# Substitutions in a minibinder against peptidyl-prolyl cis-trans isomerase C

The target was bacterial peptidyl-prolyl cis-trans isomerase C.

Target sequence: MPKAMARHILVKTEAEAAQLKKRIANGEAFDVLAKKYSTCPSGKKGGDLGEVRPGQMVRSIDLVIFKKPLREVHGPVKSQFGYHLVQVFYRD

Starting binder sequence: GSEEEAKEALYKGIIFAEFNPDIFKLIKKVVKSGDYKKVKVEDVKFEDGSKEMAERFLEALKSEEAKEYIEEMKKWVEEN

The predicted pose of the binder on its target:
Amino acid sequence: MPKAMARHILVKTEAEAAQLKKRIANGEAFDVLAKKYSTCPSGKKGGDLGEVRPGQMVRSIDLVIFKKPLREVHGPVKSQFGYHLVQVFYRD
Amino acid sequence: GSEEEAKEALYKGIIFAEFNPDIFKLIKKVVKSGDYKKVKVEDVKFEDGSKEMAERFLEALKSEEAKEYIEEMKKWVEEN
């Protein structure tokens, strides 16, 4: 059974997500930015999603988690709640 | 043990509501219910992969740990 370990940041606008992505690429800590800016309750834990299995997320996020390269920050990905930056650490 | 398992299931339900519209619908039903412990998984149609999480979440709502999560869920539903 496939599983992954991932974290994310959720913000309201695409511009905010893109700006945070650039800040992470320039060396700022993902978990610090998640705690400061993410609107998801997971932000309090640095954006930690814990273990994720296929089908538990909307399709667009599911594809990132199970198909995109590990350790890279992916996004912005749109959902009904805003824009997500997603990073996957481990995948079966 | 089981207290930690209940906290994990409640946390995952709340978190994944922002990624899964079916989990979000379930959270709304829980918040609107006069007796949230009677909300059933059948009250929402689930896609693949989310039903088991929803079942564990609903089971965890029967625990004492659920009381503080209910207030957090109410705030979150009001904001979204």
């Amino acid at each position: 059974m496939p599983k992954a370990m991932a974290r994310h940041i959720l913000v309201k606008t695409e511009a905010e997500a893109a700006q945070l992505k650039k800040r992470i690429a320039n060396g700022e800590a993902f978990d610090v930015l998640a705690k400061k800016y993410s609107t998801c309750p997971s932000g309090k834990k640095g954006g930690d999603l814990g273990e994720v299995r296929p089908g538990q997320m909307v399709r667009s996020i599911d594809l990132v988690i199970f198909k995109k390269p590990l350790r890279e920050v992916h996004g912005p990905v749109k959902s009904q709640f805003g824009y997500h930056l997603v990073q996957v650490f481990y995948r079966d | 043990g089981s207290e930690e398992e209940a906290k994990e299931a409640l946390y995952k339900g709340i978190i994944f509501a922002e990624f899964n519209p079916d989990i979000f619908k379930l959270i709304k039903k829980v918040v609107k219910s006069g007796d949230y412990k009677k909300v059933k998984v059948e009250d929402v149609k689930f896609e693949d992969g989310s039903k088991e999480m929803a079942e564990r979440f609903l089971e965890a709502l029967k625990s004492e740990e659920a009381k503080e999560y209910i207030e957090e869920m109410k705030k979150w539903v009001e904001e979204n």

All structures and effects on binding were computed rather than measured.

## I15→V

The starting design served as the template for the first candidate, which shortened I15, a residue of binder helix 1 lying against target C40, P41, S42 and L49. I15→V was predicted to leave binding about as it was, and was not retained. Valine kept only C40 and S42, suggesting that the extra reach of isoleucine added little.

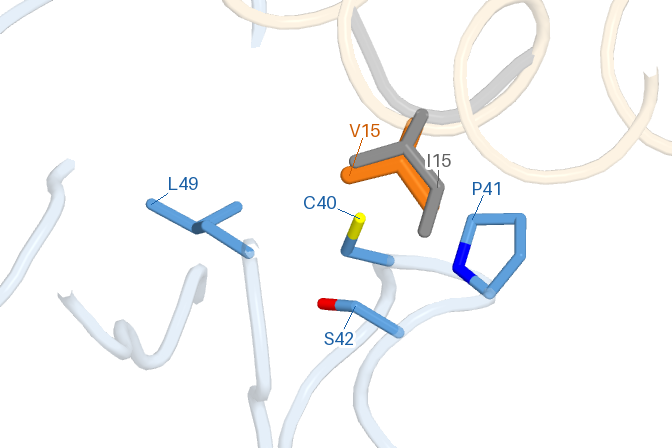
I15→V, with the old side chain in gray, the new one in orange and target C40, P41, S42 and L49 in blue. Throughout, dashed lines are the polar contacts of just the one model drawn; the text goes by what most predictions agree on, which may be fewer bonds.

## F19→L

Binder F19, in helix 1, sat among target H8, L49, M57, I61 and H84, its backbone hydrogen-bonded to that of V58. The F19→L variant was expected to bind about as strongly, and the template stood. Leucine preserved all these contacts, so this largely hydrophobic pocket apparently did not require an aromatic ring.

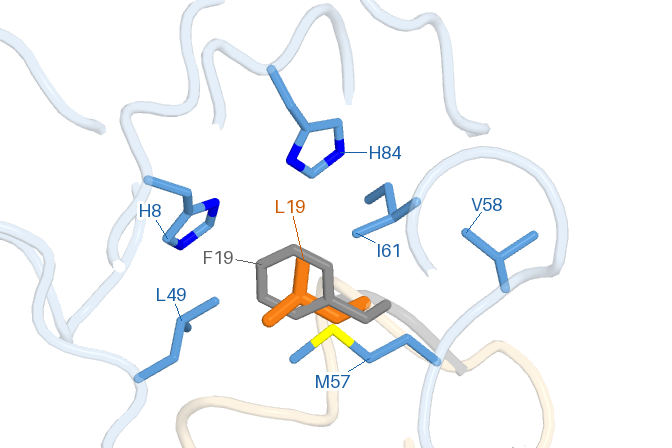
F19→L among target H8, L49, M57, V58, I61 and H84.

## F24→H

In binder helix 2, F24 rested on target F81. For the F24→H variant, the prediction was much the same binding, and phenylalanine stayed. Histidine still met F81, its flat ring probably an adequate replacement in this setting.

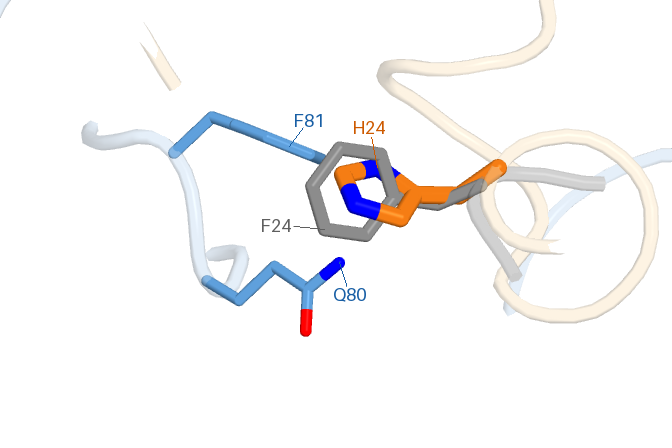
F24→H beside target Q80 and F81.

## E18→H

Binder E18, in helix 1, lay against target L10, C40 and F81. In silico, E18→H raised affinity greatly, and the candidate became the template. Histidine touched L10, C40 and P41. Elsewhere, binder F16 gained target V52, while binder Y11 lost its hydrogen bond to the backbone of target D48. A compact, largely neutral ring plausibly suited this nonpolar patch better than a carboxylate, which is costly to remove from water.

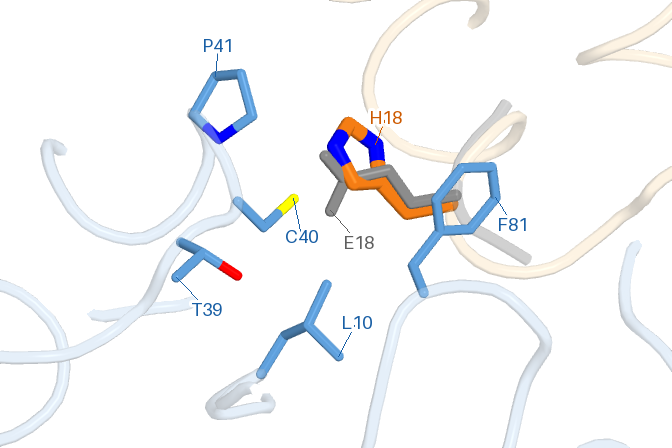
E18→H with target L10, T39, C40, P41 and F81.

## H18→W

The next candidate enlarged binder H18, which contacted target L10, C40 and P41. What H18→W did was reduce predicted binding, so histidine remained. Tryptophan added target T39 and F81, but binder F16 lost target V52. The bulkier ring may have disturbed the seating of helix 1 despite touching more of the target.

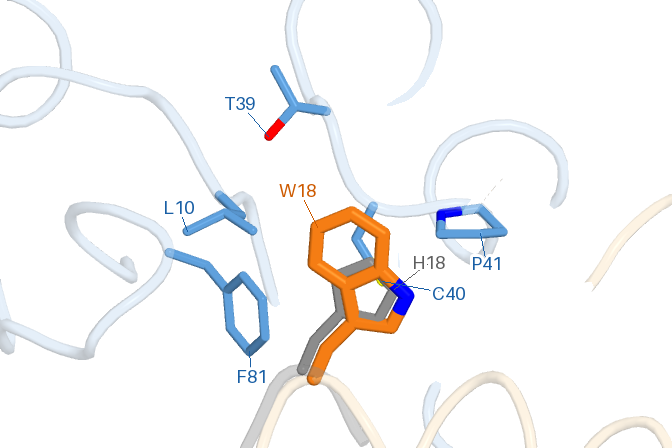
H18→W with target L10, T39, C40, P41 and F81.

## W76→V

Binder W76 reached from helix 4 to target F81. W76→V was predicted to weaken binding and was set aside. Valine made no consistent contact with the target, probably because it was too short to join the side chains surrounding F81.

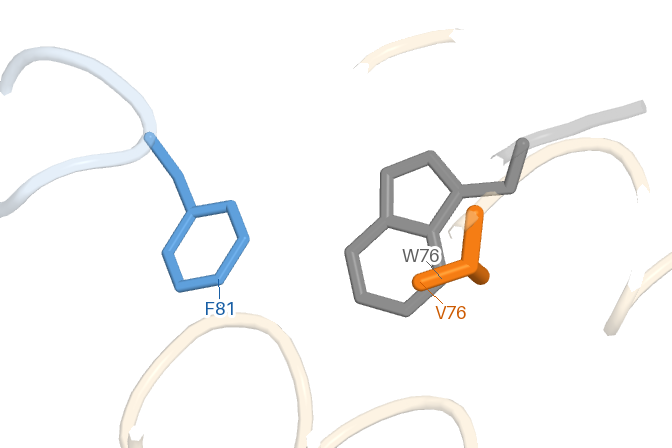
W76→V beside target F81.

## Y11→F, F16→A and E72→L

In binder helix 1, Y11 touched target K45, and F16 touched target L49, V52, Q56 and M57; binder E72, in helix 4, grazed target P41. The variant combining Y11→F, F16→A and E72→L was expected to bind less strongly and was not kept.

F11 met target P41 and K45, but A16 only brushed Q56, L72 had no lasting contact, and binder I15 lost P41. Removal of the broad F16 ring was the likeliest cause, although no candidate isolated it.

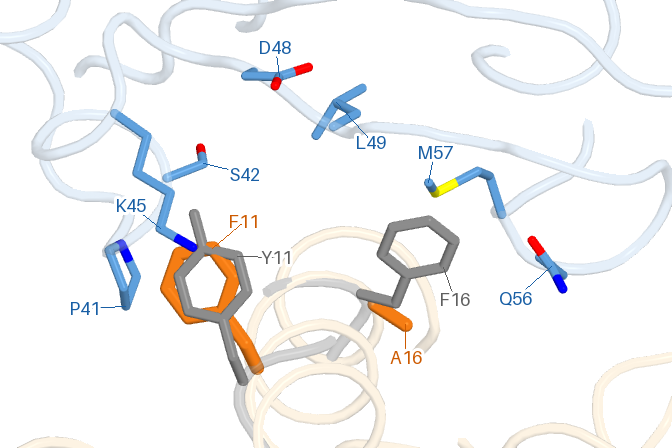
Y11→F and F16→A with target P41, S42, K45, D48, L49, Q56 and M57.

## H18→Y

Tyrosine was next placed at binder position 18, where histidine met target L10, C40 and P41. For the H18→Y variant, the prediction was poorer binding, and the template was unchanged. Tyrosine kept those neighbours and added F81. As with tryptophan, wider contact brought no benefit, suggesting that the site preferred the smaller ring.

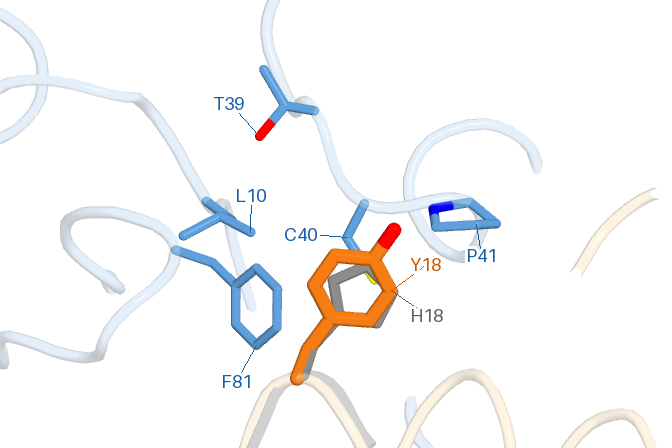
H18→Y with target L10, T39, C40, P41 and F81.

## F24→N

This candidate exchanged the ring of binder F24, lying on target F81, for a small amide. In silico, F24→N lowered affinity sharply, and it was discarded. Asparagine still touched F81, but binder W76 and N80 no longer did. Binder Y11 regained its hydrogen bond to the target D48 backbone, and binder P21 reached target Q80. The ring at position 24 may have helped organize the whole cluster around F81.

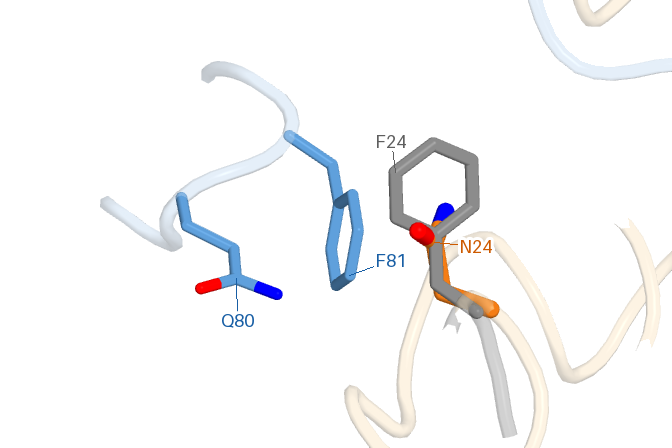
F24→N beside target Q80 and F81.

## I15→D, F19→L and K29→R

Binder I15 touched target C40, P41 and S42, binder F19 filled the hydrophobic pocket, and K29, in binder helix 2, had no stable target partner. The joint effect of I15→D, F19→L and K29→R was a large reduction in predicted binding, and the candidate was dropped.

D15 lost P41 but hydrogen-bonded to the backbone and side chain of target S42. L19 kept the pocket contacts, and R29 remained unengaged. Binder F16 lost target V52, and binder M53 lost target Q56. Since F19→L alone had been tolerated, burial of the aspartate charge was a plausible, though unproven, cause.

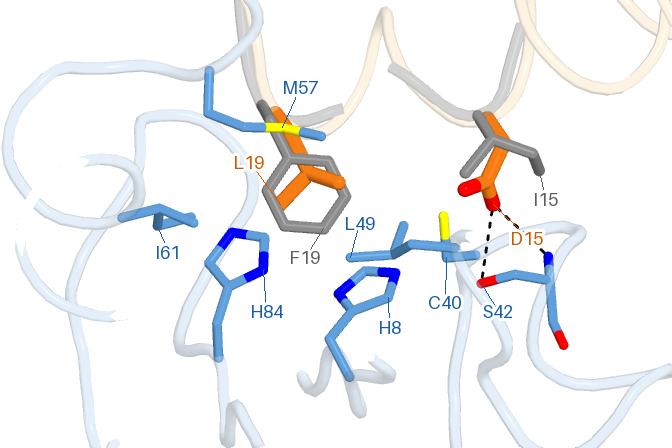
F19→L and I15→D with target H8, C40, S42, L49, M57, I61 and H84.

## K12→R

Binder K12, in helix 1, donated a hydrogen bond to the backbone of target E51. K12→R was predicted to strengthen binding and joined H18 in the template. Arginine bonded to the backbones of both L49 and E51, although binder M53 loosened from target Q56. Its broad guanidinium group probably bridged carbonyls that lysine could not span.

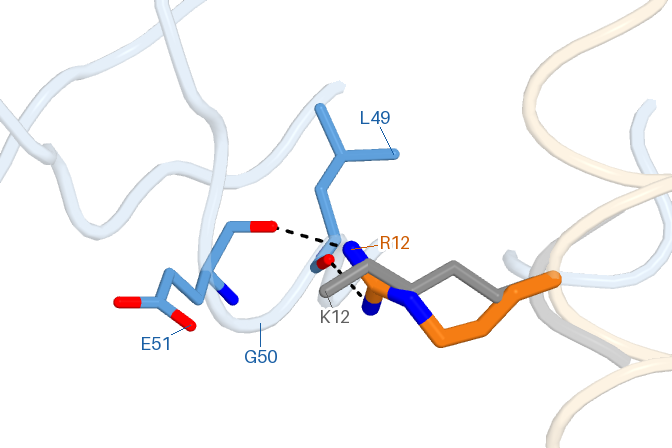
K12→R beside target L49, G50 and E51.

## F19→L with R12 and H18

On the updated template, binder F19 still contacted target H8, L49, M57, I61 and H84 and shared a backbone hydrogen bond with V58. The F19→L variant was now expected to bind more strongly, and it became the template. The pocket contacts were unchanged and binder F16 lost target V52, so contacts did not explain the gain. The earlier neutral result suggested that the value of leucine depended on the surrounding sequence.

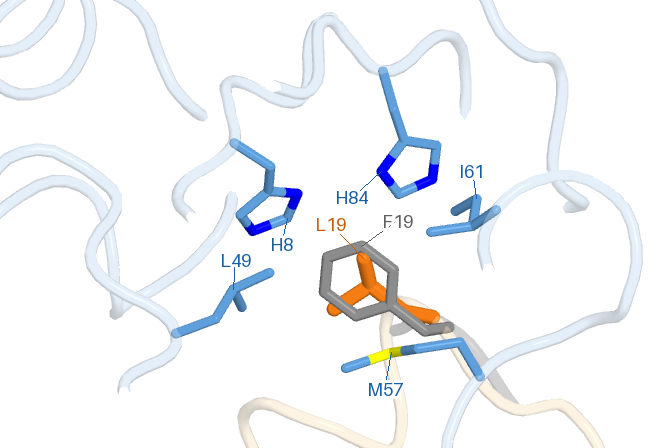
F19→L among target H8, L49, M57, I61 and H84.

## F24→H with R12, H18 and L19

Binder F24 now lay against target Q80 as well as F81. For the F24→H variant, the prediction this time was far weaker binding, and phenylalanine was retained. Histidine kept F81 but missed Q80. The interface may have come to rely on the larger, less polar ring, so that a substitution tolerated in the starting design had become costly.

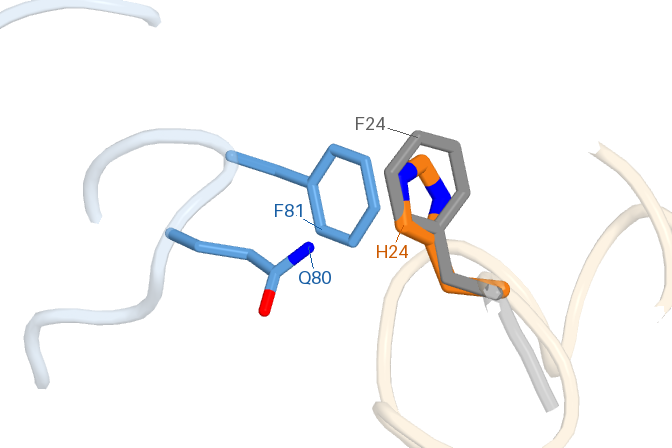
F24→H beside target Q80 and F81.

## S50→T

Binder S50, in helix 3, made only glancing contact with target G55 and Q56. In silico, S50→T did not appreciably alter affinity, and serine stayed. Threonine settled against Q56, but an added methyl group at this peripheral site presumably buried too little surface to matter.

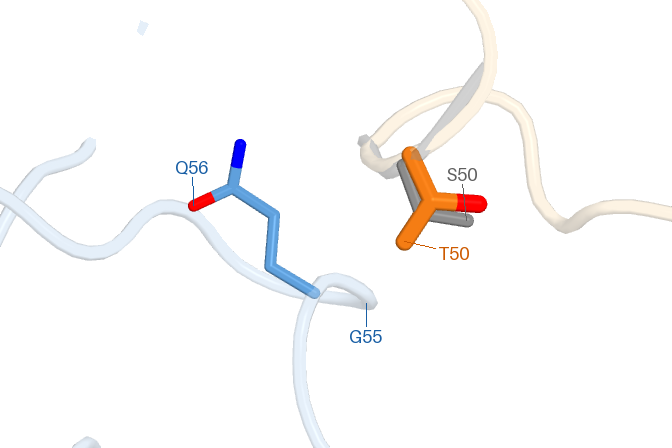
S50→T beside target G55 and Q56.

## R12→L, A17→E and N80→L

Binder R12 bonded to the backbones of target L49 and E51. Binder A17, in helix 1, skimmed target F81, on which the binder's terminal N80 rested. Together, R12→L, A17→E and N80→L were predicted to weaken binding severely, and none was kept. The binder could not be placed reliably on the target, leaving no new contacts to interpret. Lost hydrogen bonds or a charge near F81 might have contributed, but the effects could not be separated.

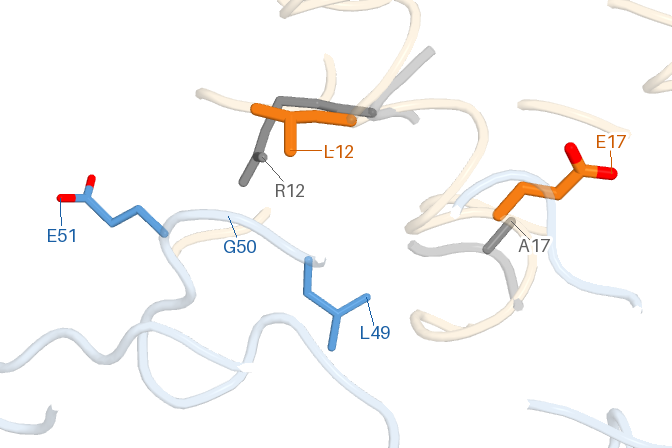
R12→L and A17→E with target L49, G50 and E51.

## I15→V, K37→R and M53→I

Binder I15 touched target C40, P41 and S42, the binder loop residue K37 had no persistent contact, and M53, in binder helix 3, grazed target Q56. The variant carrying I15→V, K37→R and M53→I was expected to bind more strongly, and all three entered the template.

V15 kept C40 and S42, R37 stayed unengaged, and I53 sat against Q56. Firmer packing by isoleucine was a reasonable explanation, but M53→I was never tested alone, and I15→V had been isolated only in the starting design.

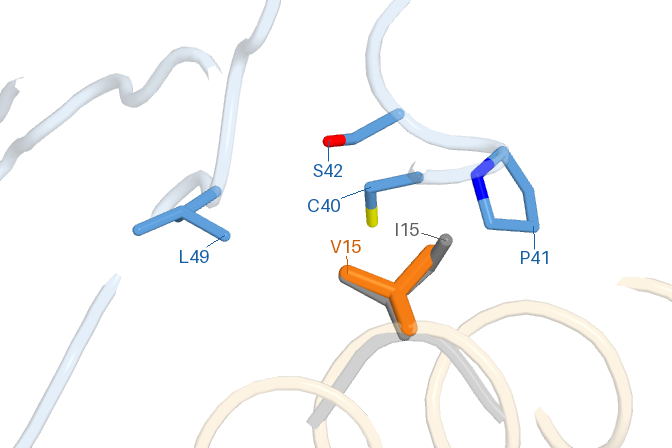
I15→V with target C40, P41, S42 and L49.

## V15→S, A17→F and H18→V

Along binder helix 1, V15 met target C40 and S42, A17 brushed target F81, and H18 met target L10, C40 and P41. For the variant with V15→S, A17→F and H18→V, the prediction was much poorer binding, and the template stood.

S15 held only S42, F17 reached P41, and V18 touched L10, C40 and F81. Binder Y11 gained target S42 and a hydrogen bond to the D48 backbone, and binder I14 gained P41, whereas binder W76 lost F81. These scattered changes suggested a shifted helix, for which no single substitution could be held responsible.

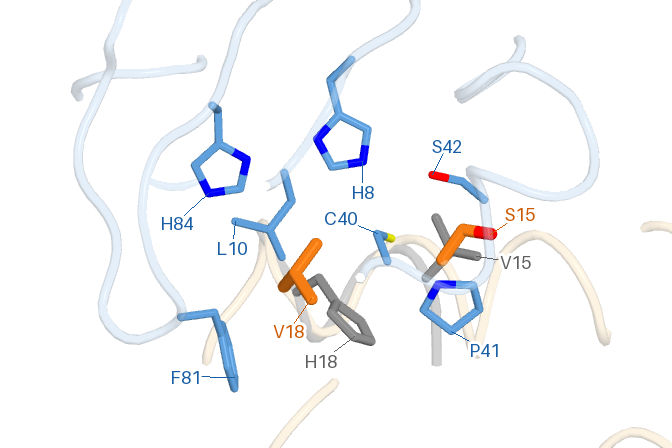
H18→V and V15→S with target H8, L10, C40, P41, S42, F81 and H84.

## R12→K

This candidate restored lysine at binder position 12, where arginine bonded to the backbones of target L49 and E51. In silico, R12→K left affinity about the same, and arginine remained. Lysine scarcely reached E51, while binder F16 gained target L49. That packing may have offset the lost hydrogen bonds, or those bonds may have mattered less than on the earlier template.

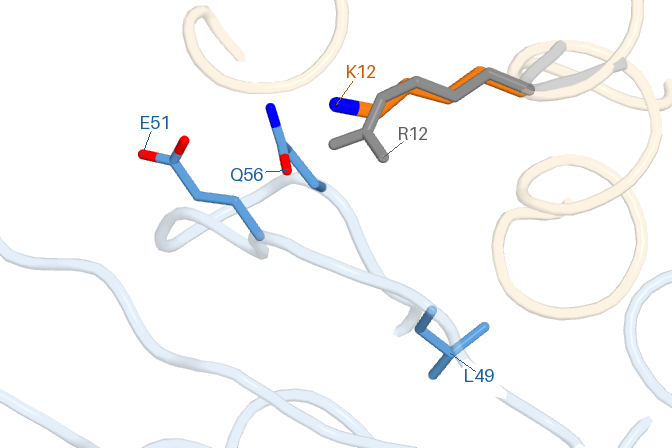
R12→K with target L49, E51 and Q56.

## The design with K12→R, I15→V, E18→H, F19→L, K37→R and M53→I

The best design overall carried these six substitutions. Its interface was modelled with confidence, and its predicted binding was far stronger than that of the starting design.

Final binder sequence: GSEEEAKEALYRGIVFAHLNPDIFKLIKKVVKSGDYRKVKVEDVKFEDGSKEIAERFLEALKSEEAKEYIEEMKKWVEEN

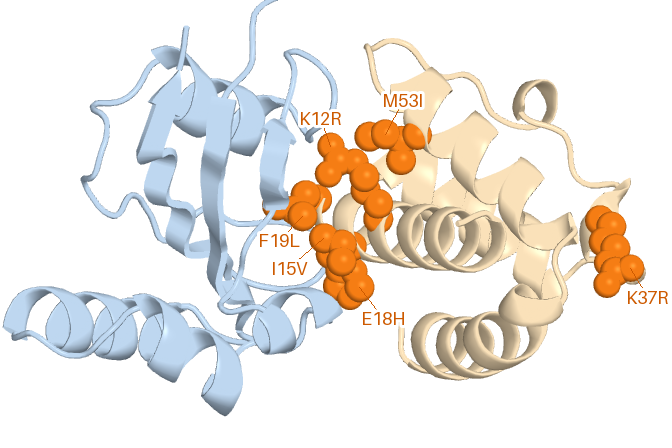
The final complex, with the target in pale blue, the binder in pale orange and side chains that differ from the start as orange spheres.

The predictions favored an interface carried mainly by binder helix 1. At position 18, facing target L10, C40 and P41, histidine was preferred to glutamate by a wide margin, and also to the larger aromatic rings. Position 19 suited a hydrophobic side chain in the pocket of target H8, L49, M57, I61 and H84, with leucine matching or exceeding phenylalanine. Position 15 accepted valine or isoleucine against target C40 and S42. Arginine at position 12 engaged the target backbone at L49 and E51, although its advantage over lysine depended on the template. Binder Y11 lay on target P41 and K45, and binder F16 on target Q56 and M57.

Around target F81, the predictions favored large aromatic side chains at binder positions 24 and 76, accompanied by N80. Binder N20 and I53 met target Q56, and binder P21 met target V58.

The predictions disfavored a smaller polar residue at position 24, with histidine tolerated only in the starting design, and a short side chain at 76. Aspartate or serine at 15, alanine at 16, glutamate or phenylalanine at 17, valine at 18 and leucine at 12 or 80 also warranted caution, though these appeared only in combinations. Overall, the modelled target rewarded side chains of suitable size and polarity more consistently than it rewarded additional contact.